Side-chain changes in a minibinder against durum wheat Vps53

The starting design is a 64-residue minibinder with three helices, set against a largely helical surface of the Vps53 N-terminal domain-containing protein from Triticum turgidum subsp. durum. All structures and binding outcomes here are computed, with no experiment behind them.

Target sequence: MYKIREIKTKAEQSETMVQEICRDIKKLDCAKRHITTTITALHRLTMLVSAVEQLQVMASKRQYKEAAAQLEAVNQLCSHFEAYRDVPKISELREKLKNIKKILKSHVYSDFTRYTTNELCFVLGSNTIWSSKPVRYCK

Starting design: GAALERRLLRRFFSDKDPDRPALEQALEYLDADELRDMLREILRIIDRMRRRAIRRRRRRRRRR

Predicted starting complex, target first:
């Protein structure tokens, strides 16, 4: 009956070795998950940086339609970093985005005001200066 | 370089939640694309090691 006891001992040793292999696989799976998460975050960060740079260019060129579409993409990318708002790099990007939004609002107001002011000045100047007739107050 | 790579690998094998510390570390780099490519290379090595370990486990179980 030596064989039965020897087989049991070898089976127990084999089970221990399998358990060690399973532990190694779990460690590799953990590292894989962490690395994959980091790769995804780095990709999103690269896209966010690029999108903010493009938005800044669109704002400077007064391309408001394109800027509005790009702003939507930026907002979606920023949502992935909500838990990291206090990380210096993320806070810096959010502040830059805030300033770009201010620039866009300022340029829209300036363009609207300049067009409206020029139109009114042209109309009032034409009717008042060149006409010998009373200015019409039609409402 | 090699010292930074070793430091990142130690963190990835940690049981602690790596999301914030790993991202914070990565944000210290100027070239996120190079770091991402390096991590993809490490991931390929890890996948190879994992496949090898699964084959070893399968062989040990079949011999039983």
């Amino acid at each position: 009956m030596y064989k039965i006891r020897e087989i049991k001992t070898k089976a127990e040793q084999s089970e221990t070795m399998v358990q060690e292999i399973c532990r190694d696989i779990k460690k590799l799976d953990c590292a894989k998950r962490h690395i994959t998460t980091t790769i995804t975050a780095l990709h999103r960060l690269t896209m966010l940086v690029s999108a903010v740079e493009q938005l800044q260019v669109m704002a400077s060129k007064r391309q408001y339609k394109e800027a509005a579409a790009q702003l939507e993409a930026v907002n979606q990318l920023c949502s992935h970093f909500e838990a990291y708002r206090d990380v210096p790099k993320i806070s810096e990007l959010r502040e830059k985005l805030k300033n770009i939004k201010k620039i866009l609002k300022s340029h829209v107001y300036s363009d609207f005001t300049r067009y409206t002011t020029n139109e009114l000045c042209f109309v009032l100047g034409s009717n008042t200066i060149w006409s010998s007739k009373p200015v019409r107050y039609c409402k | 370089g090699a010292a930074l790579e070793r430091r990142l690998l130690r963190r990835f094998f940690s049981d602690k939640d790596p999301d914030r510390p790993a991202l914070e570390q990565a944000l210290e780099y100027l070239d996120a694309d190079e770091l991402r490519d390096m991590l993809r290379e490490i991931l390929r090595i890890i996948d190879r090691m994992r496949r090898r370990a699964i084959r070893r486990r399968r062989r040990r179980r079949r011999r039983r």

Binder helix 1 rests F12 and F13 on the target between K27 and T38. Helix 2 reaches toward target Y84, D86 and K89, while the long helix 3 runs from target H43 back to M17. Each candidate changes the incumbent, the best design so far. Residues belong to the binder unless marked as the target's.

1. D19, in helix 2, lies against target T37. Is D19->T an upgrade? Result: Yes, a predicted upgrade, and the candidate becomes the incumbent. T19 meets target Y84, and D17 gains a hydrogen bond to that tyrosine, though L39 leaves target I35. An uncharged side chain with a methyl group may suit the aromatic ring better than a carboxylate does.

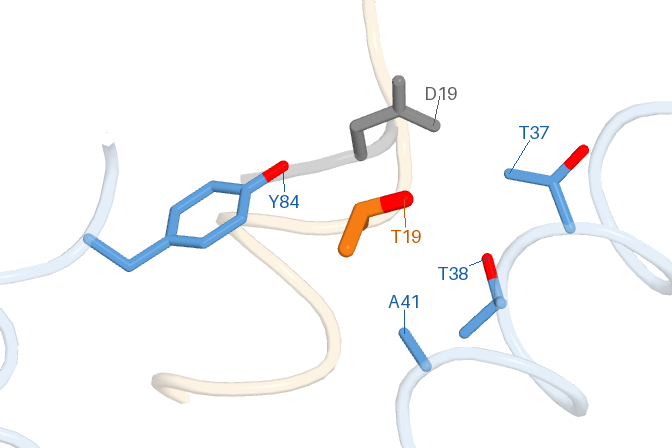
D19->T near target T37, T38, A41 and Y84, with the old side chain gray, the new one orange and target residues blue. Throughout, dashed lines are the polar contacts of just the one model drawn; the discussion ignores those that don't recur across predictions.

2. In helix 2, P18 touches target H34 and L23 touches target F81 and Y84; in helix 3, R57 meets target C22 and I25. In what direction, if any, would P18->E/L23->F/R57->Y move binding? Result: Sharply downward in the prediction, so the incumbent stays. E18 only grazes target H34, F23 spreads over target A41, L42, L45 and Y84, and Y57 shifts to target V18. D17 and T19 lose target Y84, and E24 comes near the like-charged target D86. The bulkier F23 may displace helix 2, but no change is tested alone.

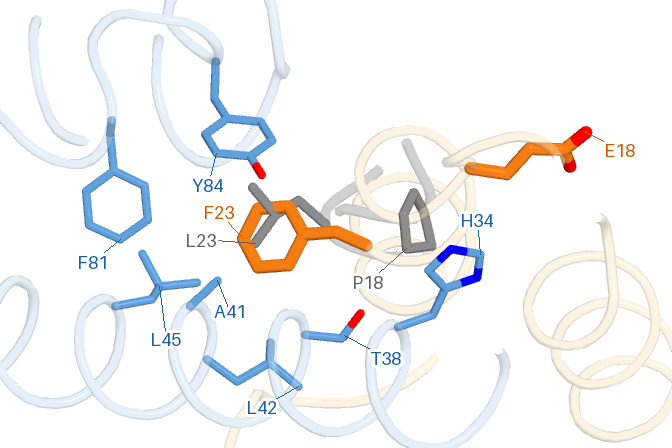
L23->F and P18->E with target H34, A41, L42, L45, F81 and Y84.

3. R50, in helix 3, touches target L28 and forms a salt bridge with target D29; R40 and the terminal R64 merely brush target I39 and S14, respectively. What is the net effect of R40->S/R50->H/R64->K? Result: Essentially none on predicted binding, and the changes are dropped. S40 and K64 remain marginal, while H50 meets target I25 and L28 and hydrogen-bonds to target K32, perhaps offsetting the lost salt bridge.

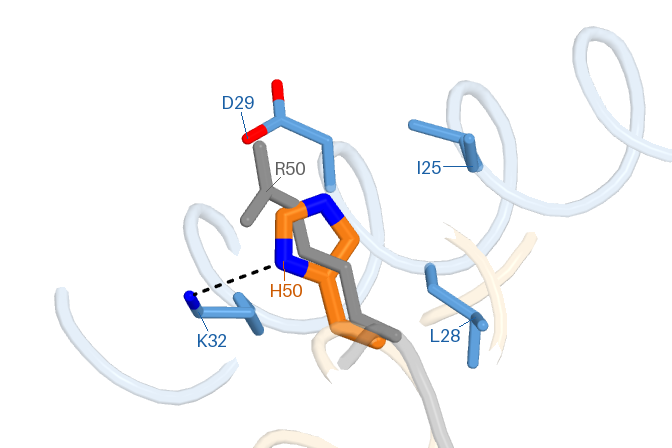
R50->H with target I25, L28, D29 and K32.

4. T19 touches target Y84, and L27, also in helix 2, touches target L45 and K89. R36, in helix 3, lies along target I39, L42 and H43 and hydrogen-bonds to target T46. Does T19->N/L27->G/R36->A improve binding, or is it a liability? Result: Neither; it is predicted to be neutral, and the incumbent holds. N19 hydrogen-bonds to target T38 and Y84, G27 hardly reaches target K89, and A36 retains target L42. The new bonds may compensate for lost packing, or that packing may matter little.

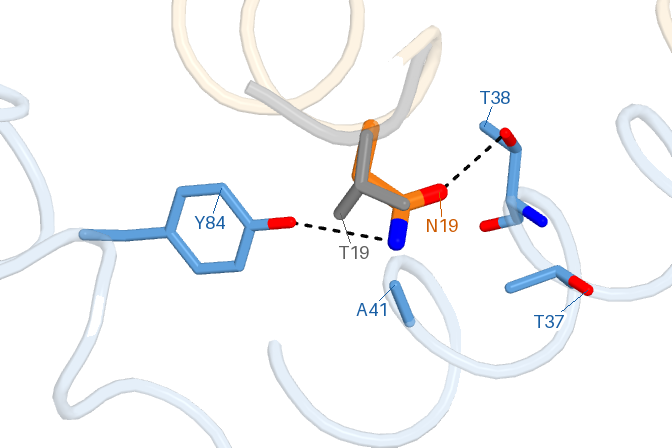
T19->N with target T37, T38, A41 and Y84.

5. Along helix 3, L39 sits on target T38 and I39, R40 skims target I39, and R57 meets target C22 and I25. Would L39->V/R40->H/R57->Y bind less well than the incumbent? Result: Yes, less well as modelled, so it is set aside. V39 and H40 both touch target I39, but V39 misses target T38, and Y57 moves to target V18. Valine's shorter reach or the loss of arginine's long contact surface could be responsible.

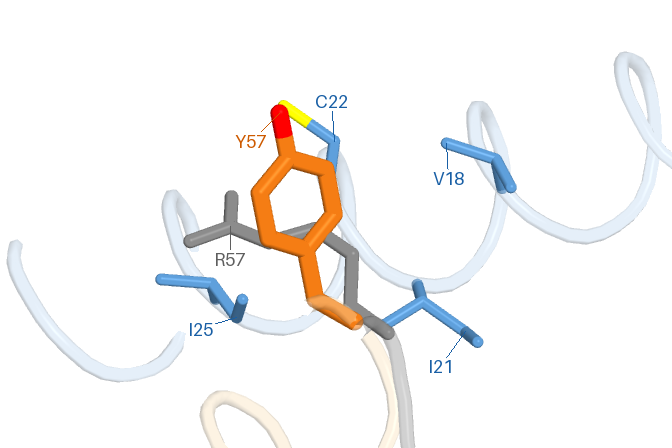
R57->Y with target V18, I21, C22 and I25.

6. In helix 2, E24 touches target V87, and L27 touches target L45 and K89. How does E24->W/L27->D alter recognition of the target? Result: Predicted recognition worsens, and the incumbent stays. W24 finds no stable partner, D27 keeps only target K89, and the backbones of F12 and S14 lose their hydrogen bonds to target H34. A carboxylate may be unwelcome near target L45, though the tryptophan could also be at fault.

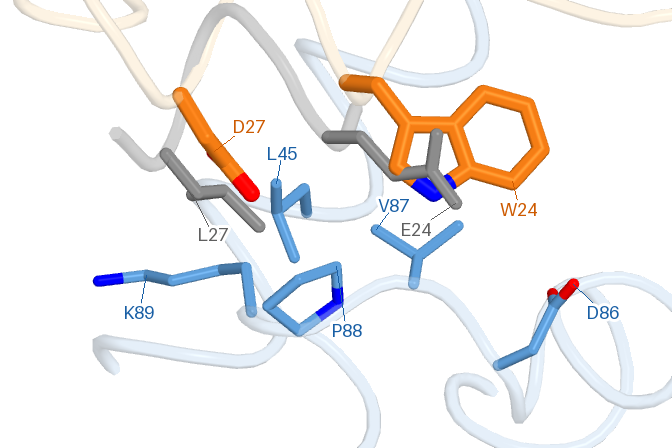
L27->D and E24->W with target L45, D86, V87, P88 and K89.

7. I46, midway along helix 3, rests on target L28. Is I46->E an upgrade? Result: No, a large predicted downgrade, and it is discarded. The binder can no longer be placed reliably on the target. The likely cause is the cost of burying a charge against a hydrophobic patch.

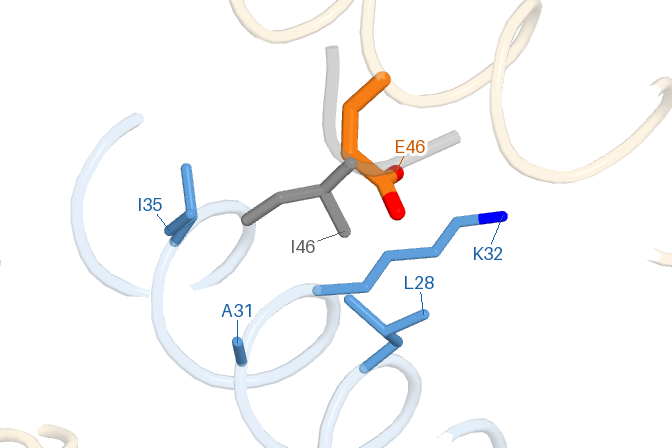
I46->E laid onto the earlier design's pose, with target L28, A31, K32 and I35.

8. F13, in helix 1, covers target K27, L28 and A31, while E24 touches target V87. In what direction, if any, would F13->L/E24->R move binding? Result: Upward in the prediction, and both changes carry forward. L13 only skims the same patch, R24 forms a salt bridge with target D86, and L23 gains target L42. Pairing opposite charges makes chemical sense, but this candidate cannot divide the credit. The F12 and S14 backbone bonds to target H34 vanish here too, so they seem dispensable.

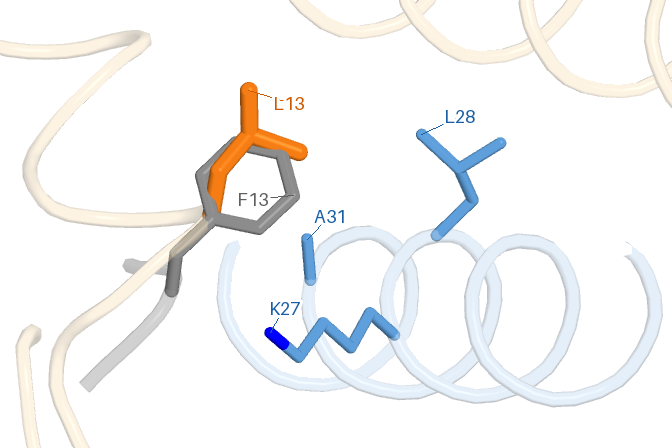
F13->L with target K27, L28 and A31.

9. P18, at the start of helix 2, leans on target H34. What is the net effect of P18->L? Result: No appreciable effect on computed binding, so proline stays. L18 just brushes target T38. L23 gains target A41, L45 and F81 while L27 and R36 lose contacts, and these shifts may cancel.

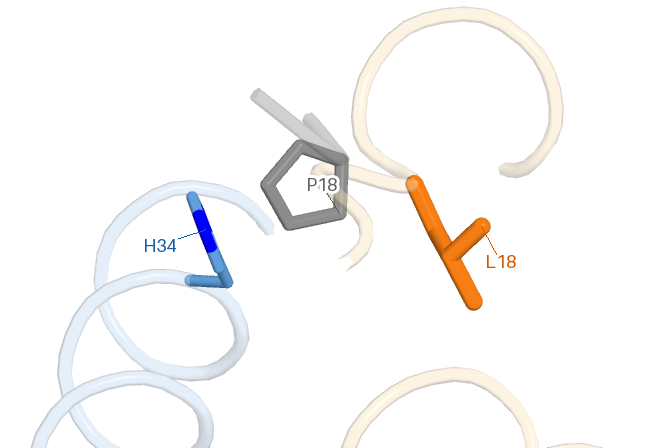
P18->L with target H34.

10. I54, in helix 3, makes only glancing contact with target I25. Does I54->V improve binding, or is it a liability? Result: Neither; the prediction is neutral, and isoleucine stays. V54 touches the same residue just as lightly, so the missing carbon probably contributes little.

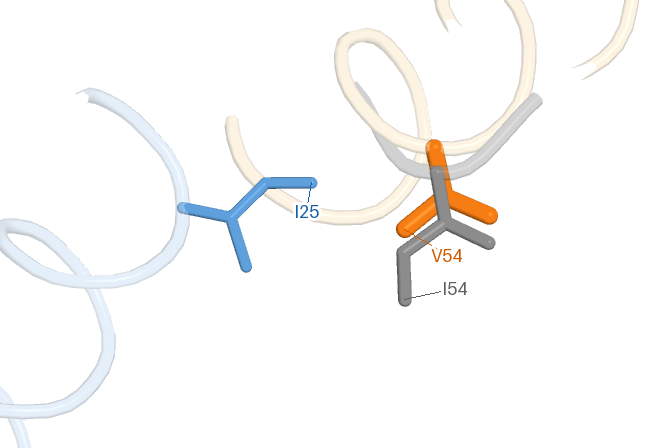
I54->V with target I25.

11. F12, in helix 1, nestles against target H34, I35 and T38. Would F12->L bind less well than the incumbent? Result: Yes, far less well by prediction, and F12 is kept. L12 reaches only target I35; elsewhere, L27 loses target L42 and R36 loses its hydrogen bond to target T46. The broad ring apparently spans a surface that leucine cannot.

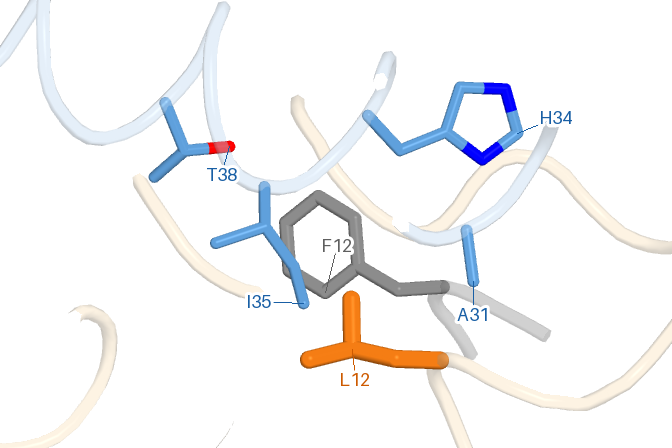
F12->L with target A31, H34, I35 and T38.

12. L13 lightly brushes target K27, L28 and A31. How does L13->F, which restores the starting residue, alter recognition? Result: Modelled recognition worsens greatly, so L13 stays. F13 presses on target L28 and A31, and R57 gains target I21, while L27 loses target L42 and R61 loses target V18. This isolates a preference for leucine when R24 is present. The local contacts do not explain it, although the larger ring might shift how the binder sits.

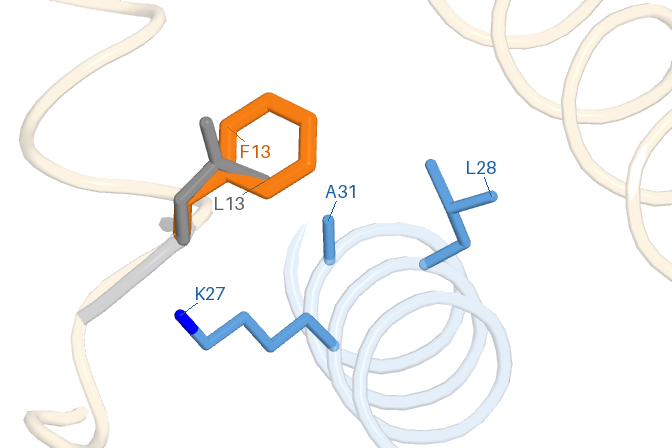
L13->F with target K27, L28 and A31.

13. F12 meets target H34, I35 and T38, and I46 meets target L28. Is F12->H/I46->K an upgrade? Result: No, a steep predicted downgrade, and neither change is kept. No dependable bound arrangement emerges. Both changes put polar groups at positions already sensitive to substitution, so either could account for the loss.

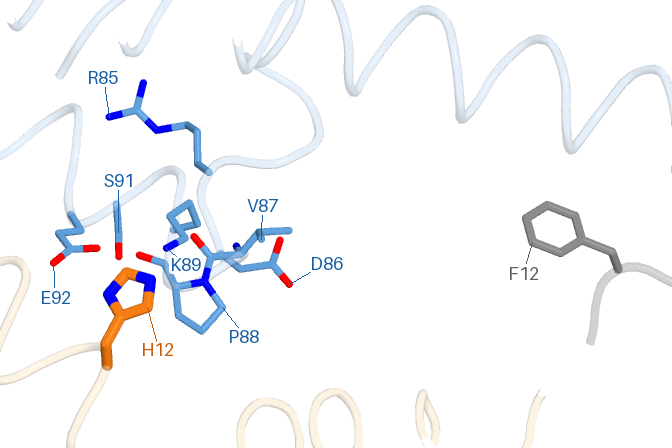
F12->H laid onto the earlier design's pose, with target R85, D86, V87, P88, K89, S91 and E92.

14. A32, early in helix 3, scarcely reaches target L42, L45 and T46; I46 rests on target L28; and R64 has no lasting partner. In what direction, if any, would A32->I/I46->V/R64->Q move binding? Result: Upward as computed, giving a new incumbent. I32 settles against target L42 and L45, V46 meets target L28, K32 and I35, and Q64 hydrogen-bonds to target S14. I42 gains target I35, although L23 loses target Y84. A closer hydrophobic fit plausibly helps, but no single change can be credited.

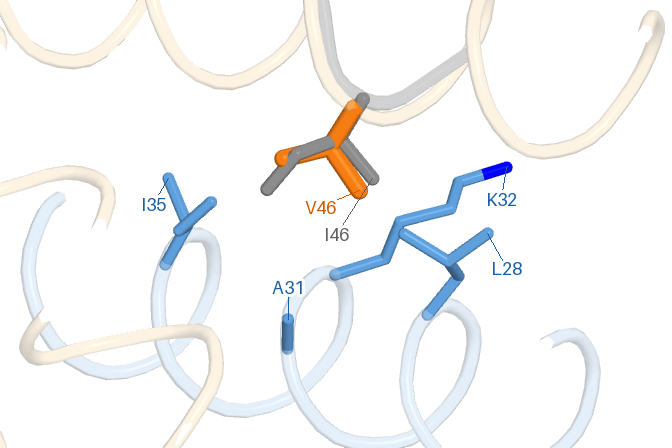
I46->V with target L28, A31, K32 and I35.

15. In helix 3, R36 now only grazes target L42, and D47 forms a salt bridge with target K32. What is the net effect of R36->A/D47->E? Result: No net effect is predicted, and the incumbent holds. A36 remains marginal, and E47 lies against target K32 without the salt bridge, suggesting that this charge pair is not essential.

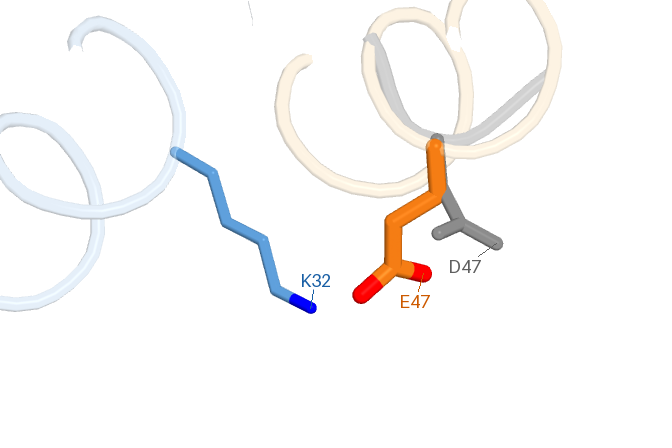
D47->E with target K32.

16. S14, in binder helix 1, has no persistent contact with the target. Does S14->E improve binding, or is it a liability? Result: Neither; it is modelled as neutral, and serine stays. E14 also finds no partner, which probably explains why the added charge is tolerated.

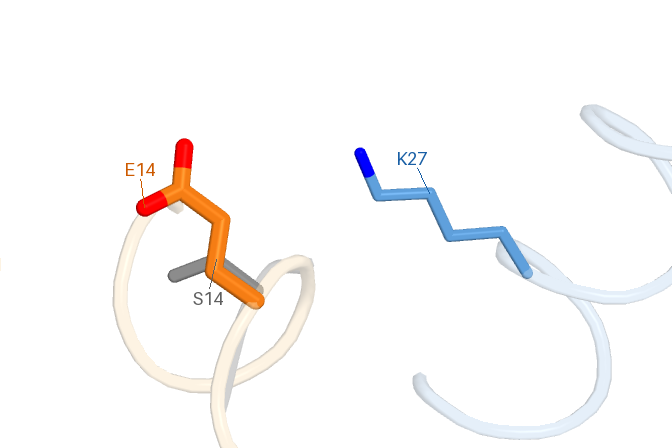
Binder S14->E with target K27.

17. L27 skims target L45, V87 and K89, and R40 skims target I39. Would L27->Q/R40->I bind less well than the incumbent? Result: Yes, weaker binding is expected, and the changes are dropped. Q27 brushes target P88, K89 and E92, while I40 rests on target I39. T19 and L23 lose their packing against target T38, and the K16 backbone loses its hydrogen bond to target H34. Those losses may outweigh the new contacts of L23 with target F81 and Y84.

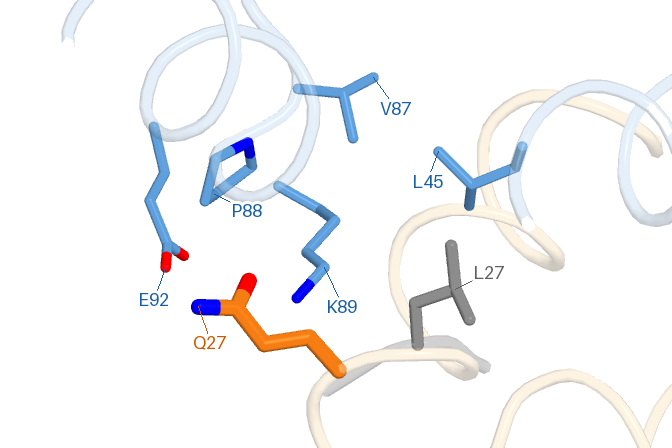
L27->Q with target L45, V87, P88, K89 and E92.

The best design overall is candidate 14, which carries F13->L/D19->T/E24->R/A32->I/I46->V/R64->Q. It is predicted to bind far better than the starting design, with a confidently modelled interface.

Final design: GAALERRLLRRFLSDKDPTRPALRQALEYLDIDELRDMLREILRIVDRMRRRAIRRRRRRRRRQ

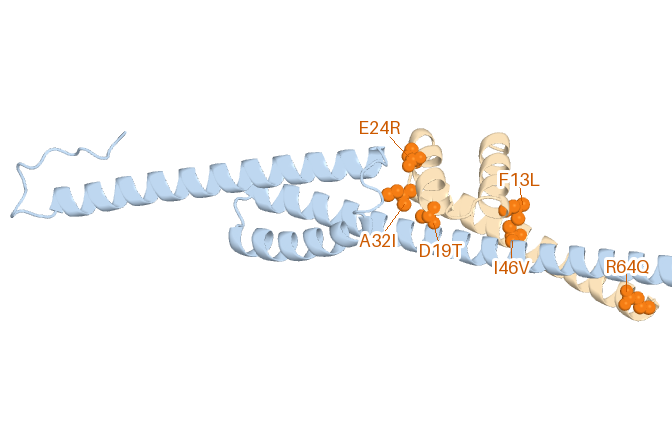
The final complex, with the target pale blue, the binder pale orange and side chains that differ from the start as orange spheres.

The predictions favor a binder that covers the target helix from L28 to L45 with well-sized hydrophobic side chains. The clearest evidence supports phenylalanine at 12 against target H34, I35 and T38, leucine over phenylalanine at 13, and valine or isoleucine at 46 against target L28. L23, I32, L35, L39, I42 and L43 complete that face, though none is tested alone.

Near target T38 and Y84, the predictions favor a small, neutral, polar residue at 19, such as threonine. R20 and R24 pair with target D86, and Q64 bonds to target S14, but their separate value is unknown. Positions 14, 18, 36, 47 and 54 each tolerate a substitution.

The changes to avoid are a charge at 46, replacement of the phenyl ring at 12, and phenylalanine at 13 alongside R24. Aspartate or glutamine at 27 and tyrosine at 57 also merit caution, though their predicted losses come only in combination with other changes.